The target was UPF0178 protein SAMN02745973_00031 from Eubacteriaceae.

Target sequence: MSNNNDLVANVGDKMKILIDGDACPVKNEIFEIAFKYDVEVIYFCSLNHYSESNIFPRKVLVDNESQAVDMEIMRNLDKGDIVITQDYGLASLSLDKNAYVLSFNGKNFTKDNINIYLYQRYLSAQQRQKRIKTLKQKKRNRKENLKFKEALEKLIGHLKNNPQVKKNC

Starting minibinder sequence: MLRPVVIVIISHDRNRRRLRRRLARLLSRIRDRGDRVTRSYSENRRVYRFRLGGKDHEITVISR

Structure prediction before any mutation:
């Protein structure tokens, strides 16, 4: 309503997307969805992997190893942001800061997922199996990109509705 | 505001001179085309602002 046009600076409450960009195969999908929903994106990668043809207008480039990229993501991360990564360590740290985490395959990492993993590992050898030949899906295809795109869109839609949904008057 | 290009480069001391030289060459080419470049310095941070291809650009180099 009255809104929108004059207080763009108050976007501090808006979620943003932080991309773990080293080896990210879904840049176009992220860009398309973020543009559609007017969500700010920050692309992080090491300087060695940066391409000038990269489509994201906001970038953080680090001239060191991959752990330095994780640290810069954490420095820019706010509660409620979305982190896109396949790195379990970064995912865990991001969840501890109350961010949402989506894998390149469209899987939501949650605090409940982590607890389930810890419980299963404690009880049995399933931890060993998932470590061995877990991700044998060698080729990434259009179906996986579409699955990711749908998952990101669903996550953004959910997040935009929840702050207001049950406060109806 | 048109979608500005915003780049932050995290630089470690051992590569700092080489990075500065690359930036100086880029900024020199931008100036030769008649575009304005502004600079802002602080203890571990340098900010360069310029217009290129109709888009505003901001490059921040942070020393760690």
């Amino acid at each position: 309503m009255s809104n929108n046009n004059d207080l763009v600076a108050n976007v501090g409450d808006k979620m943003k997307i932080l991309i773990d960009g080293d080896a990210c195969p879904v840049k176009n999908e992220i860009f398309e969805i973020a543009f559609k929903y007017d969500v700010e994106v920050i692309y992080f990668c090491s300087l060695n992997h940066y391409s000038e043809s990269n489509i994201f207008p906001r970038k953080v480039l680090v001239d060191n190893e991959s752990q330095a990229v994780d640290m810069e993501i954490m420095r820019n991360l706010d509660k409620g942001d979305i982190v896109i990564t396949q790195d379990y360590g970064l995912a865990s740290l991001s969840l501890d800061k109350n961010a949402y985490v989506l894998s390149f395959n469209g899987k939501n990492f949650t605090k409940d997922n982590i607890n389930i993993y810890l419980y299963q590992r404690y009880l049995s050898a399933q931890q060993r199996q998932k470590r061995i030949k877990t991700l044998k899906q060698k080729k990434r295809n259009r179906k996986e990109n579409l699955k990711f795109k749908e998952a990101l869109e669903k996550l953004i839609g959910h997040l935009k509705n929840n702050p207001q949904v049950k406060k109806n008057c | 505001m048109l979608r500005p290009v915003v780049i932050v480069i995290i630089s470690h001391d051992r590569n700092r001179r080489r990075l500065r030289r690359r930036l100086a060459r880029l900024l020199s080419r931008i100036r030769d085309r008649g575009d304005r470049v502004t600079r802002s310095y602080s203890e571990n941070r340098r900010v360069y602002r310029f217009r290129l291809g109709g888009k505003d650009h901001e490059i921040t180099v942070i020393s760690r």

Structures and changes in binding were computed, not measured, and reflect how a model judged each variant's interface.

The first variant combined S11M and R64S and gave a large predicted loss against the starting design, the initial reference. Binder Ser11, on the first strand, had grazed target Asp63, while Arg64, the binder's last residue, had formed a salt bridge with target Glu72. Serine cannot supply that charge and methionine adds bulk, but the model could not place this variant reliably, and neither substitution could be singled out.

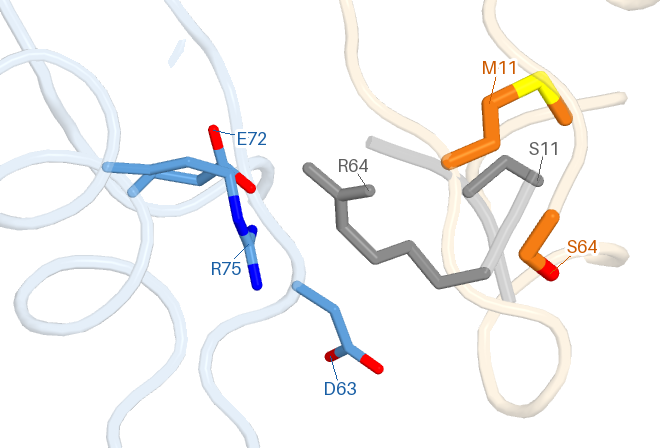
S11M and R64S near target Asp63, Glu72 and Arg75, with old side chains in gray, new ones in orange and target residues in blue. Throughout, dashed lines are the polar contacts of just the one model drawn; the text counts only contacts that most of the models share.

I10M alone produced a predicted loss. Binder Ile10 had made backbone hydrogen bonds with target Leu61 and Asp63 and rested against Val62 and Glu72. The variant's position on the target was uncertain. Branched isoleucine favors a strand, and the longer, more flexible methionine may have supported this pairing less well.

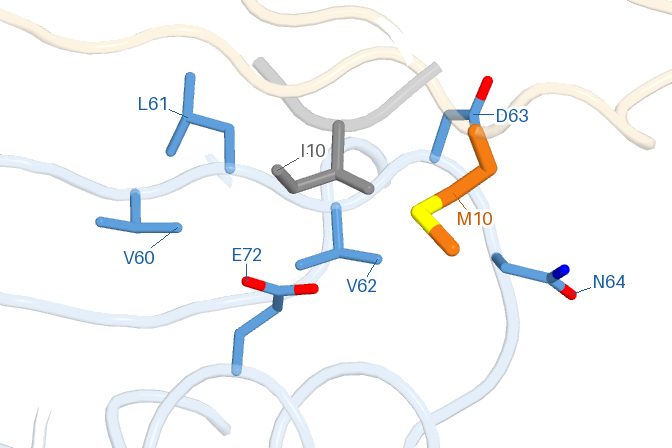
I10M laid onto the reference pose, with target Val60 through Asn64 and Glu72.

V6E with L19I brought a predicted gain. Glu6, on the binder's first strand, kept valine's backbone hydrogen bonds to target Pro57 and Lys59 and added a salt bridge with Arg58. In the first helix, Ile19 reached target Asp63, whereas leucine had made no lasting contact. Either addition could have helped, although binder His12 lost its contact with target Asn64. This variant became the reference.

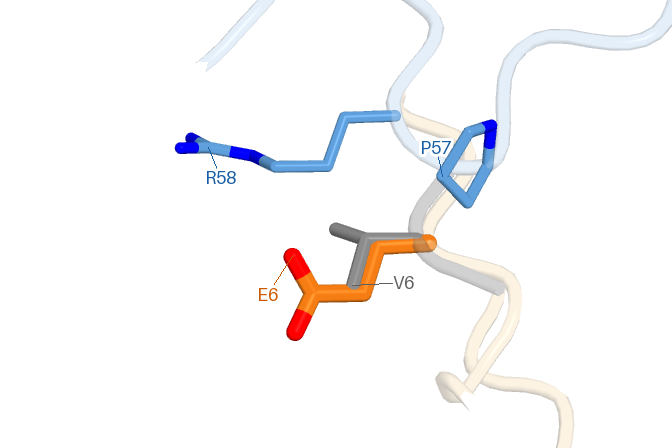
V6E beside target Pro57 and Arg58.

Reversing the terminal charge with R64E led to a predicted loss. Binder Arg64 had paired with target Glu72 while lying against the similarly charged Arg75. Glutamate swapped these relationships, bridging to Arg75 and sitting close to Glu72. One salt bridge evidently did not replace the other, perhaps because the shorter side chain also gave up arginine's close fit against Arg75.

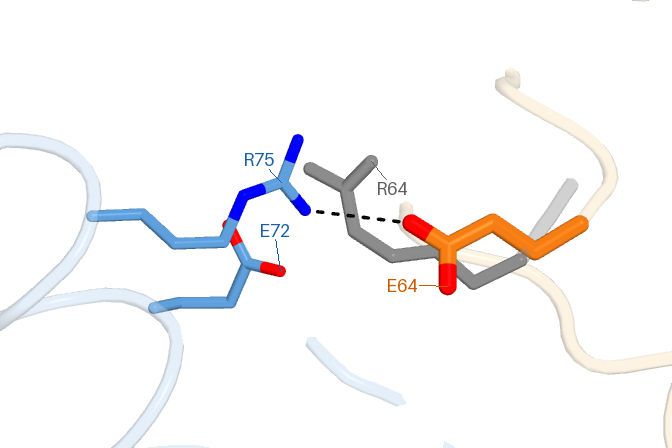
R64E with target Glu72 and Arg75.

A predicted loss followed the combination of E6H, I9E, S11T and H12Y. The binder adopted a different pose, with Glu9 taking up backbone bonds to target Lys59 and Leu61 and Thr11 also pairing with Leu61. His6 contacted target Ile55, Pro57 and Lys59 but lacked glutamate's backbone pairing and Arg58 salt bridge. Glu9 lay near the like charge of target Glu72, and Tyr12 lost the bond to Asp63. The strand appeared to have slipped into a less favorable alignment.

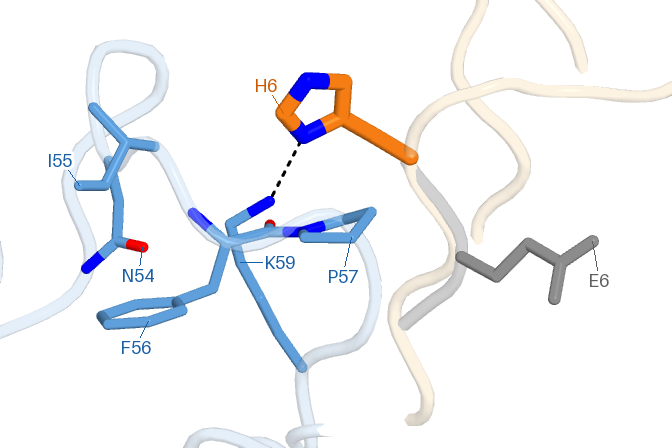
E6H with the old binder laid onto the new pose, beside target Asn54 through Pro57 and Lys59.

H12P, in the loop after the binder's first strand, yielded a predicted gain. Histidine had made a hydrogen bond involving the backbone with target Asp63, whereas proline only brushed Asp63 and Asn64. Nearby, however, binder Ser11 settled against Asp63 and Arg18 formed a salt bridge with it. Proline restricts the backbone and may have held the loop in a shape that let these neighbors engage. The substitution was carried into the reference.

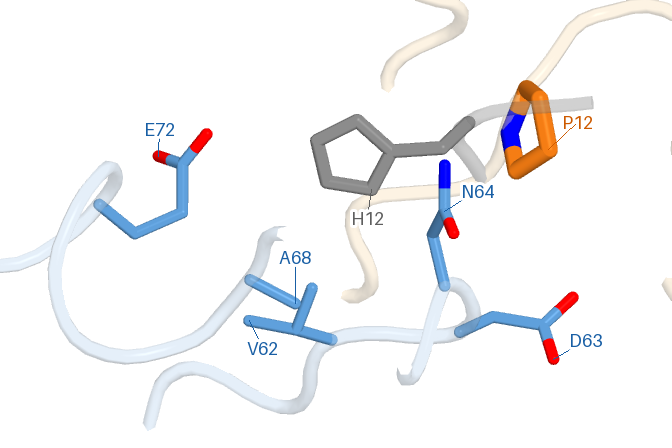
H12P near target Val62, Asp63, Asn64 and Glu72.

Pairing P12A with R18K resulted in a predicted loss. Binder Ala12 regained a backbone hydrogen bond to target Asp63, but Lys18 did not maintain arginine's salt bridge, and Ser11 lost both its hydrogen bond and its close contact with that aspartate. A looser loop or lysine's smaller hydrogen-bonding group could each have been responsible.

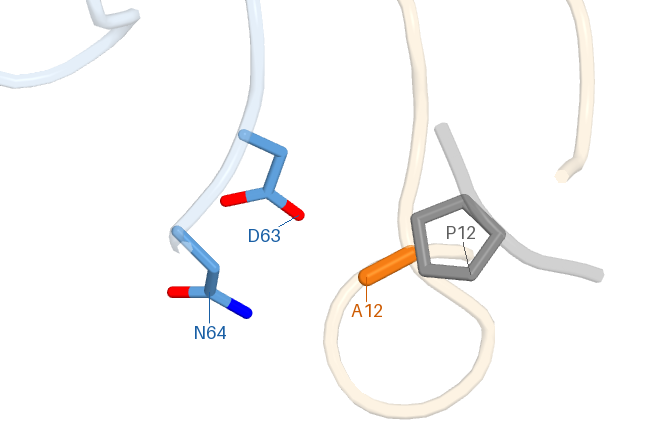
P12A beside target Asp63 and Asn64.

The variant carrying I7Y, P12S, R18Y and R64E showed a large predicted loss. In the reference, binder Ile7 had lain against target Leu61, Pro12 had sat near Asp63 and Asn64, and Arg18 and Arg64 had bridged to Asp63 and Glu72. No dependable placement emerged for the variant. It had removed both of these positive charges, and R64E had already been unfavorable alone, but the share of each substitution was unknown.

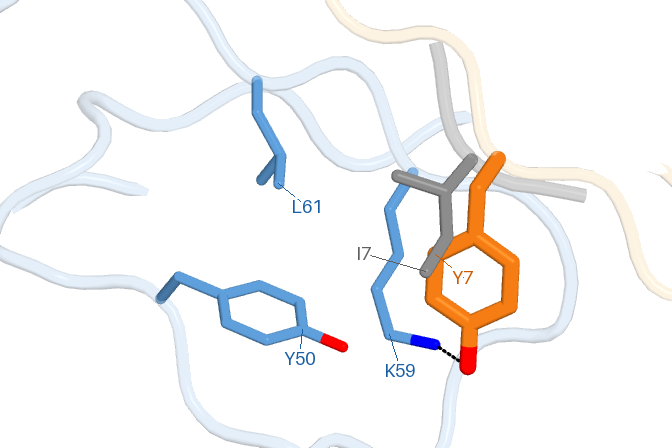
I7Y with target Tyr50, Lys59 and Leu61.

V8A left predicted binding essentially unchanged. Like valine, alanine in the middle of the binder's first strand made backbone hydrogen bonds with target Lys59 and Leu61 and touched Val60. Binder Ile10 also came into contact with Val60, possibly making up for the smaller side chain. The reference kept Val8.

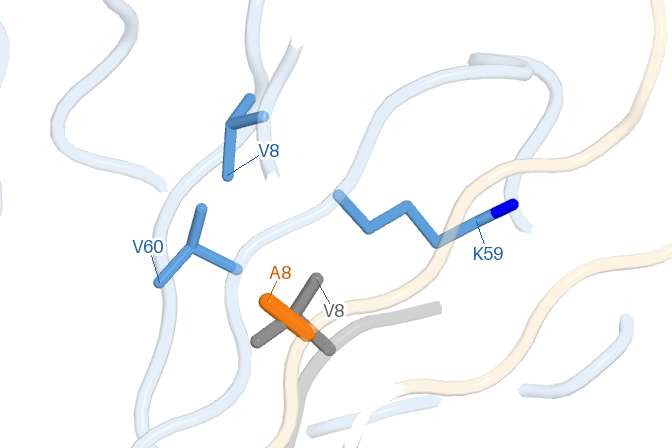
V8A near target Val8, Lys59 and Val60.

Together, P4D, V5Q, L23V and H57W gave a predicted gain. Binder Val5 had only skimmed target Pro57 and Lys59, whereas Gln5, with its longer, polar side chain, formed a hydrogen bond to Lys59. Asp4 stayed at the fringe of target Pro57, as proline had. Helix residue 23 remained out of steady contact, and Trp57, on the binder's fourth strand, made a new but faint contact with target Tyr50. The Gln5 bond was the most visible addition, though its effect was not isolated. All four substitutions entered the reference.

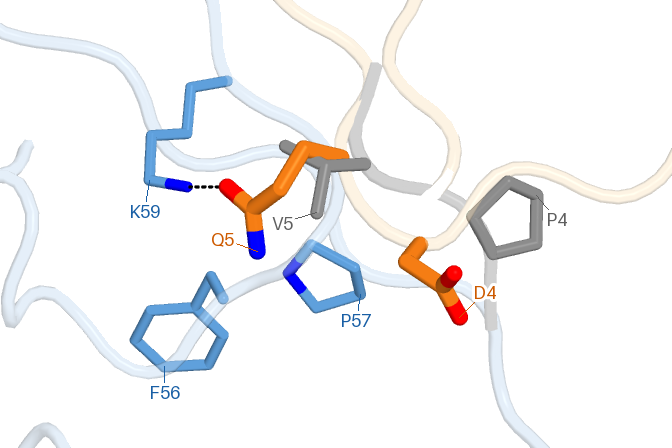
V5Q and P4D beside target Phe56, Pro57 and Lys59.

There was no clear predicted gain or loss from R22L with V47T. In the binder's first helix, Arg22 had leaned on target Leu47, and leucine met Tyr50 instead. Binder residue 47, on the third strand, made no lasting contact in either form. Binder Arg16 and Arg25 gained salt bridges with target Asp63 and Glu52, respectively, while Gln5 and Asn15 lost hydrogen bonds to Lys59 and Asp63. These exchanges may have canceled out, and the reference stayed as it was.

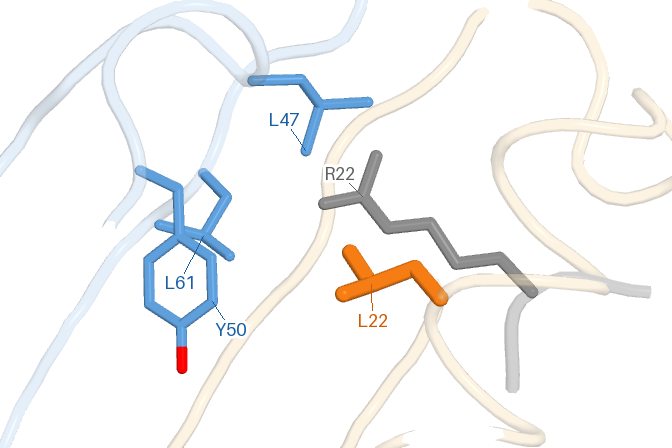
R22L with target Leu47, Tyr50 and Leu61.

L2P and L26F together registered a predicted loss. Binder residue 2, in the N-terminal loop, had no stable contact with the target before or after, and Phe26 in the first helix only grazed target Glu52, as leucine had. The contacts did not explain this result.

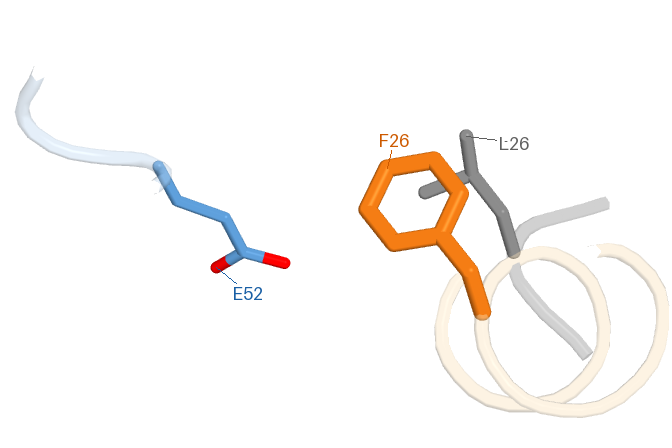
L26F near target Glu52.

For P12I with R18K, the outcome was a large predicted loss. Binder Pro12 had rested against target Asn64, whereas isoleucine only brushed Leu47 and Asp63, and Lys18 again failed to hold Asp63. The pose shifted: binder Glu6 lost its backbone bonds to target Pro57 and Lys59, Ile7 took over the Pro57 pairing, and Gln5 lost its hydrogen bond. A new salt bridge from Glu6 to target Lys59 and a bond from binder Met1 to target Asp38 apparently did not compensate.

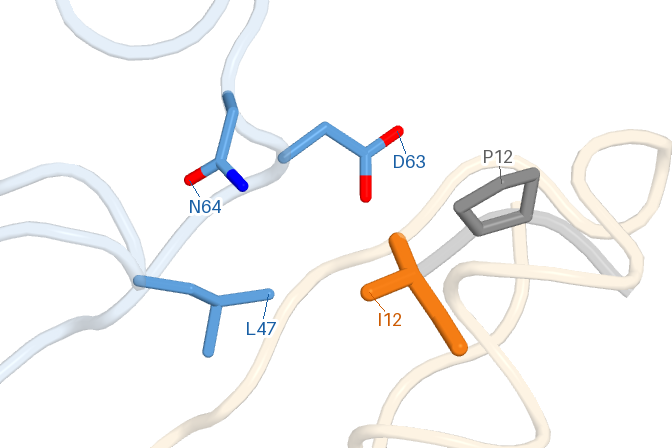
P12I with target Leu47, Asp63 and Asn64.

Combining E6R and I10V caused a predicted loss, although both binder positions kept their backbone pairing. Glu6 had lain against target Arg58, and Arg6 put a like charge there, while also forming a salt bridge with Glu40. Val10 still touched target Glu72, but neighboring Ser11 lost its hydrogen bond to Asp63. Charge repulsion or the smaller side chain at position 10 could have accounted for the result.

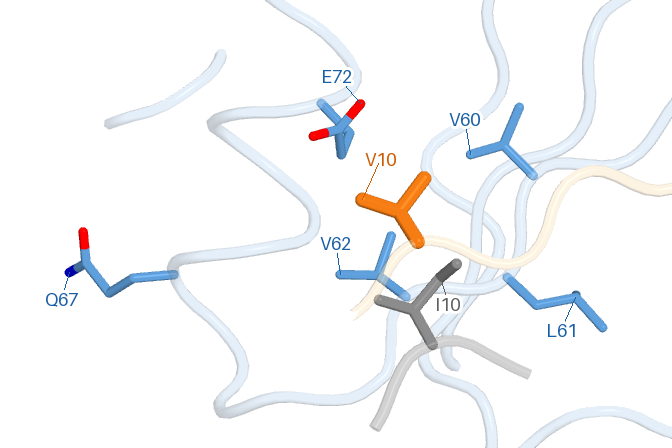
I10V near target Val60, Leu61, Val62 and Glu72.

Q5R with P12E came out as a large predicted loss. Binder Arg5 lay against target Pro57 and lacked glutamine's hydrogen bond to Lys59, a poor partner for another positive charge. Glu12 gave up proline's contact with target Asn64 and brought an acid near Asp63. Binder Ser11 lost its hold on that aspartate, although Asn15 moved against it. Both ends of the strand had plausibly become worse electrostatic matches.

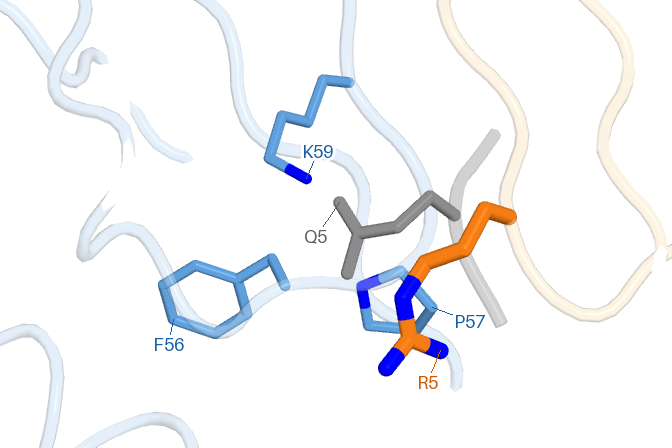
Q5R beside target Phe56, Pro57 and Lys59.

A large predicted loss accompanied Q5M and I7P, and the model found no reliable docking arrangement. Binder Gln5 had hydrogen-bonded to target Lys59, and Ile7 had nestled against Tyr50 and Leu61. Methionine lacks glutamine's polar amide, while proline lacks a backbone NH and tends to distort strands, so the pairing with the target may have been disrupted.

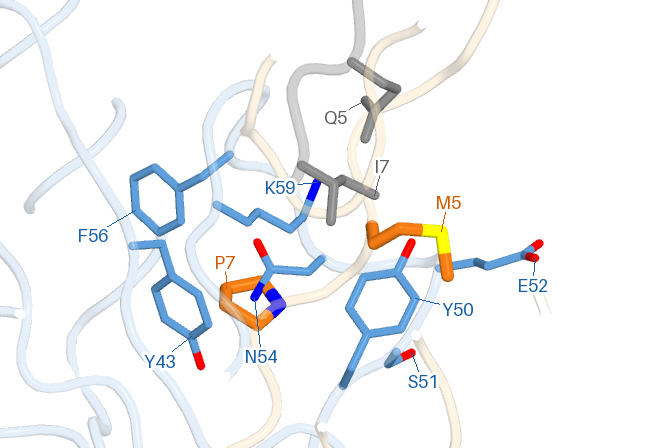
I7P and Q5M laid onto the reference pose, near target Tyr50, Glu52, Phe56 and Lys59.

S11A with R22L returned a predicted loss. Binder Ala11 still touched target Asp63 but had no hydroxyl to make serine's hydrogen bond. Leu22 this time retained arginine's contact with target Leu47. Since R22L had been tolerated alongside V47T, the missing hydroxyl was the likelier cause, though S11A was not tested alone.

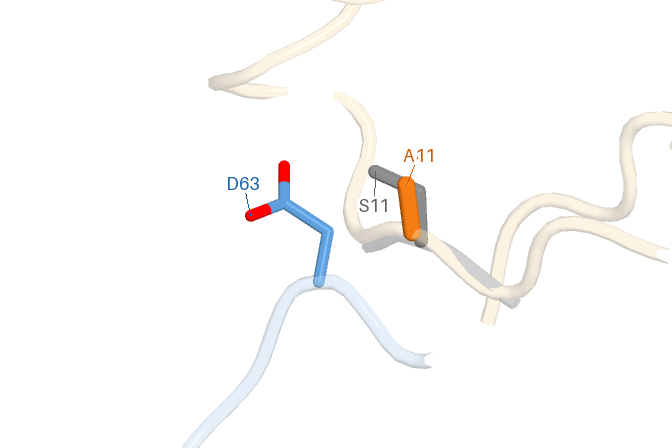
S11A beside target Asp63.

On its own, R3P led to a predicted loss. Arg3, in the binder's N-terminal loop, had made no persistent contact, while proline picked up a backbone hydrogen bond to target Arg58. The added bond did not account for the outcome; proline may have constrained the approach to the first strand unfavorably.

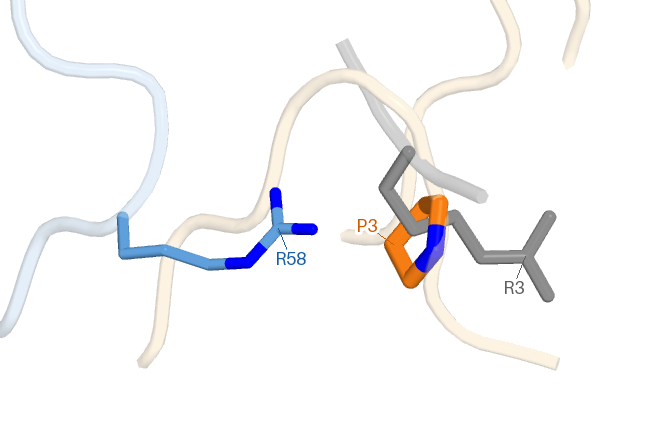
R3P near target Arg58.

I7A with R29Y produced a large predicted loss. Binder Ala7 touched target Lys59 but no longer reached Tyr50 or Leu61, the nonpolar surface that isoleucine had covered. In the first helix, uncharged Tyr29 lost arginine's salt bridge with target Glu52, and binder Ser11 also lost its close fit against Asp63. Both the hydrophobic contact and the charge pair may have mattered.

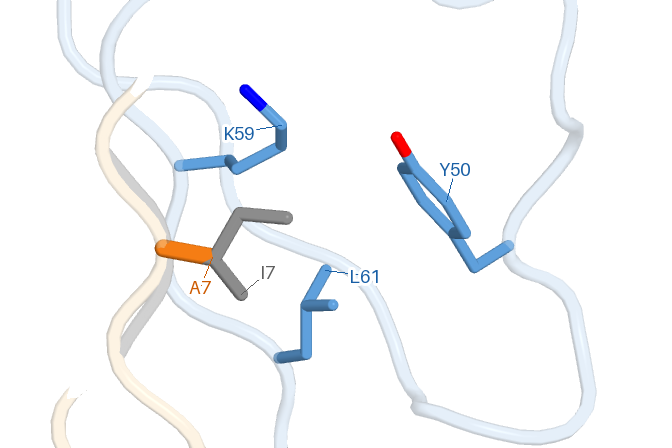
I7A with target Tyr50, Lys59 and Leu61.

The best design overall carried P4D, V5Q, V6E, H12P, L19I, L23V and H57W. It showed a large predicted gain over the start, with a confidently modelled interface.

Final sequence: MLRDQEIVIISPDRNRRRIRRRVARLLSRIRDRGDRVTRSYSENRRVYRFRLGGKDWEITVISR

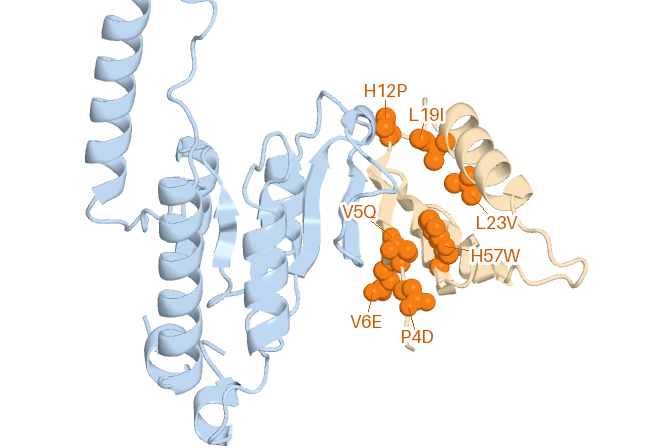
The final complex, with the target in pale blue, the binder in pale orange and side chains that differ from the start as orange spheres.

The predictions favored a binder strand paired along target Pro57 to Asp63, held by backbone hydrogen bonds from binder positions 6, 8 and 10. The preferred side chains were a neutral polar one at 5 for target Lys59, an acid at 6 beside Arg58, and branched hydrophobic isoleucines at 7, against Tyr50 and Leu61, and at 10, against Glu72. Position 8 tolerated either valine or alanine. Proline at 12 was favored over histidine, with target Asp63 surrounded by binder Ser11, Asn15, Arg18 and Ile19. Binder arginines at 29 and 64 supplied partners for target Glu52 and Glu72.

The predictions argued most directly against methionine at binder position 10, glutamate at 64 and proline at 3. Evidence from combined substitutions also suggested avoiding positive charges at 5 and 6, proline or alanine at 7, removal of the Ser11 hydroxyl, replacement of Pro12, Arg18 or Arg29, and changes that shifted the strand's alignment with the target.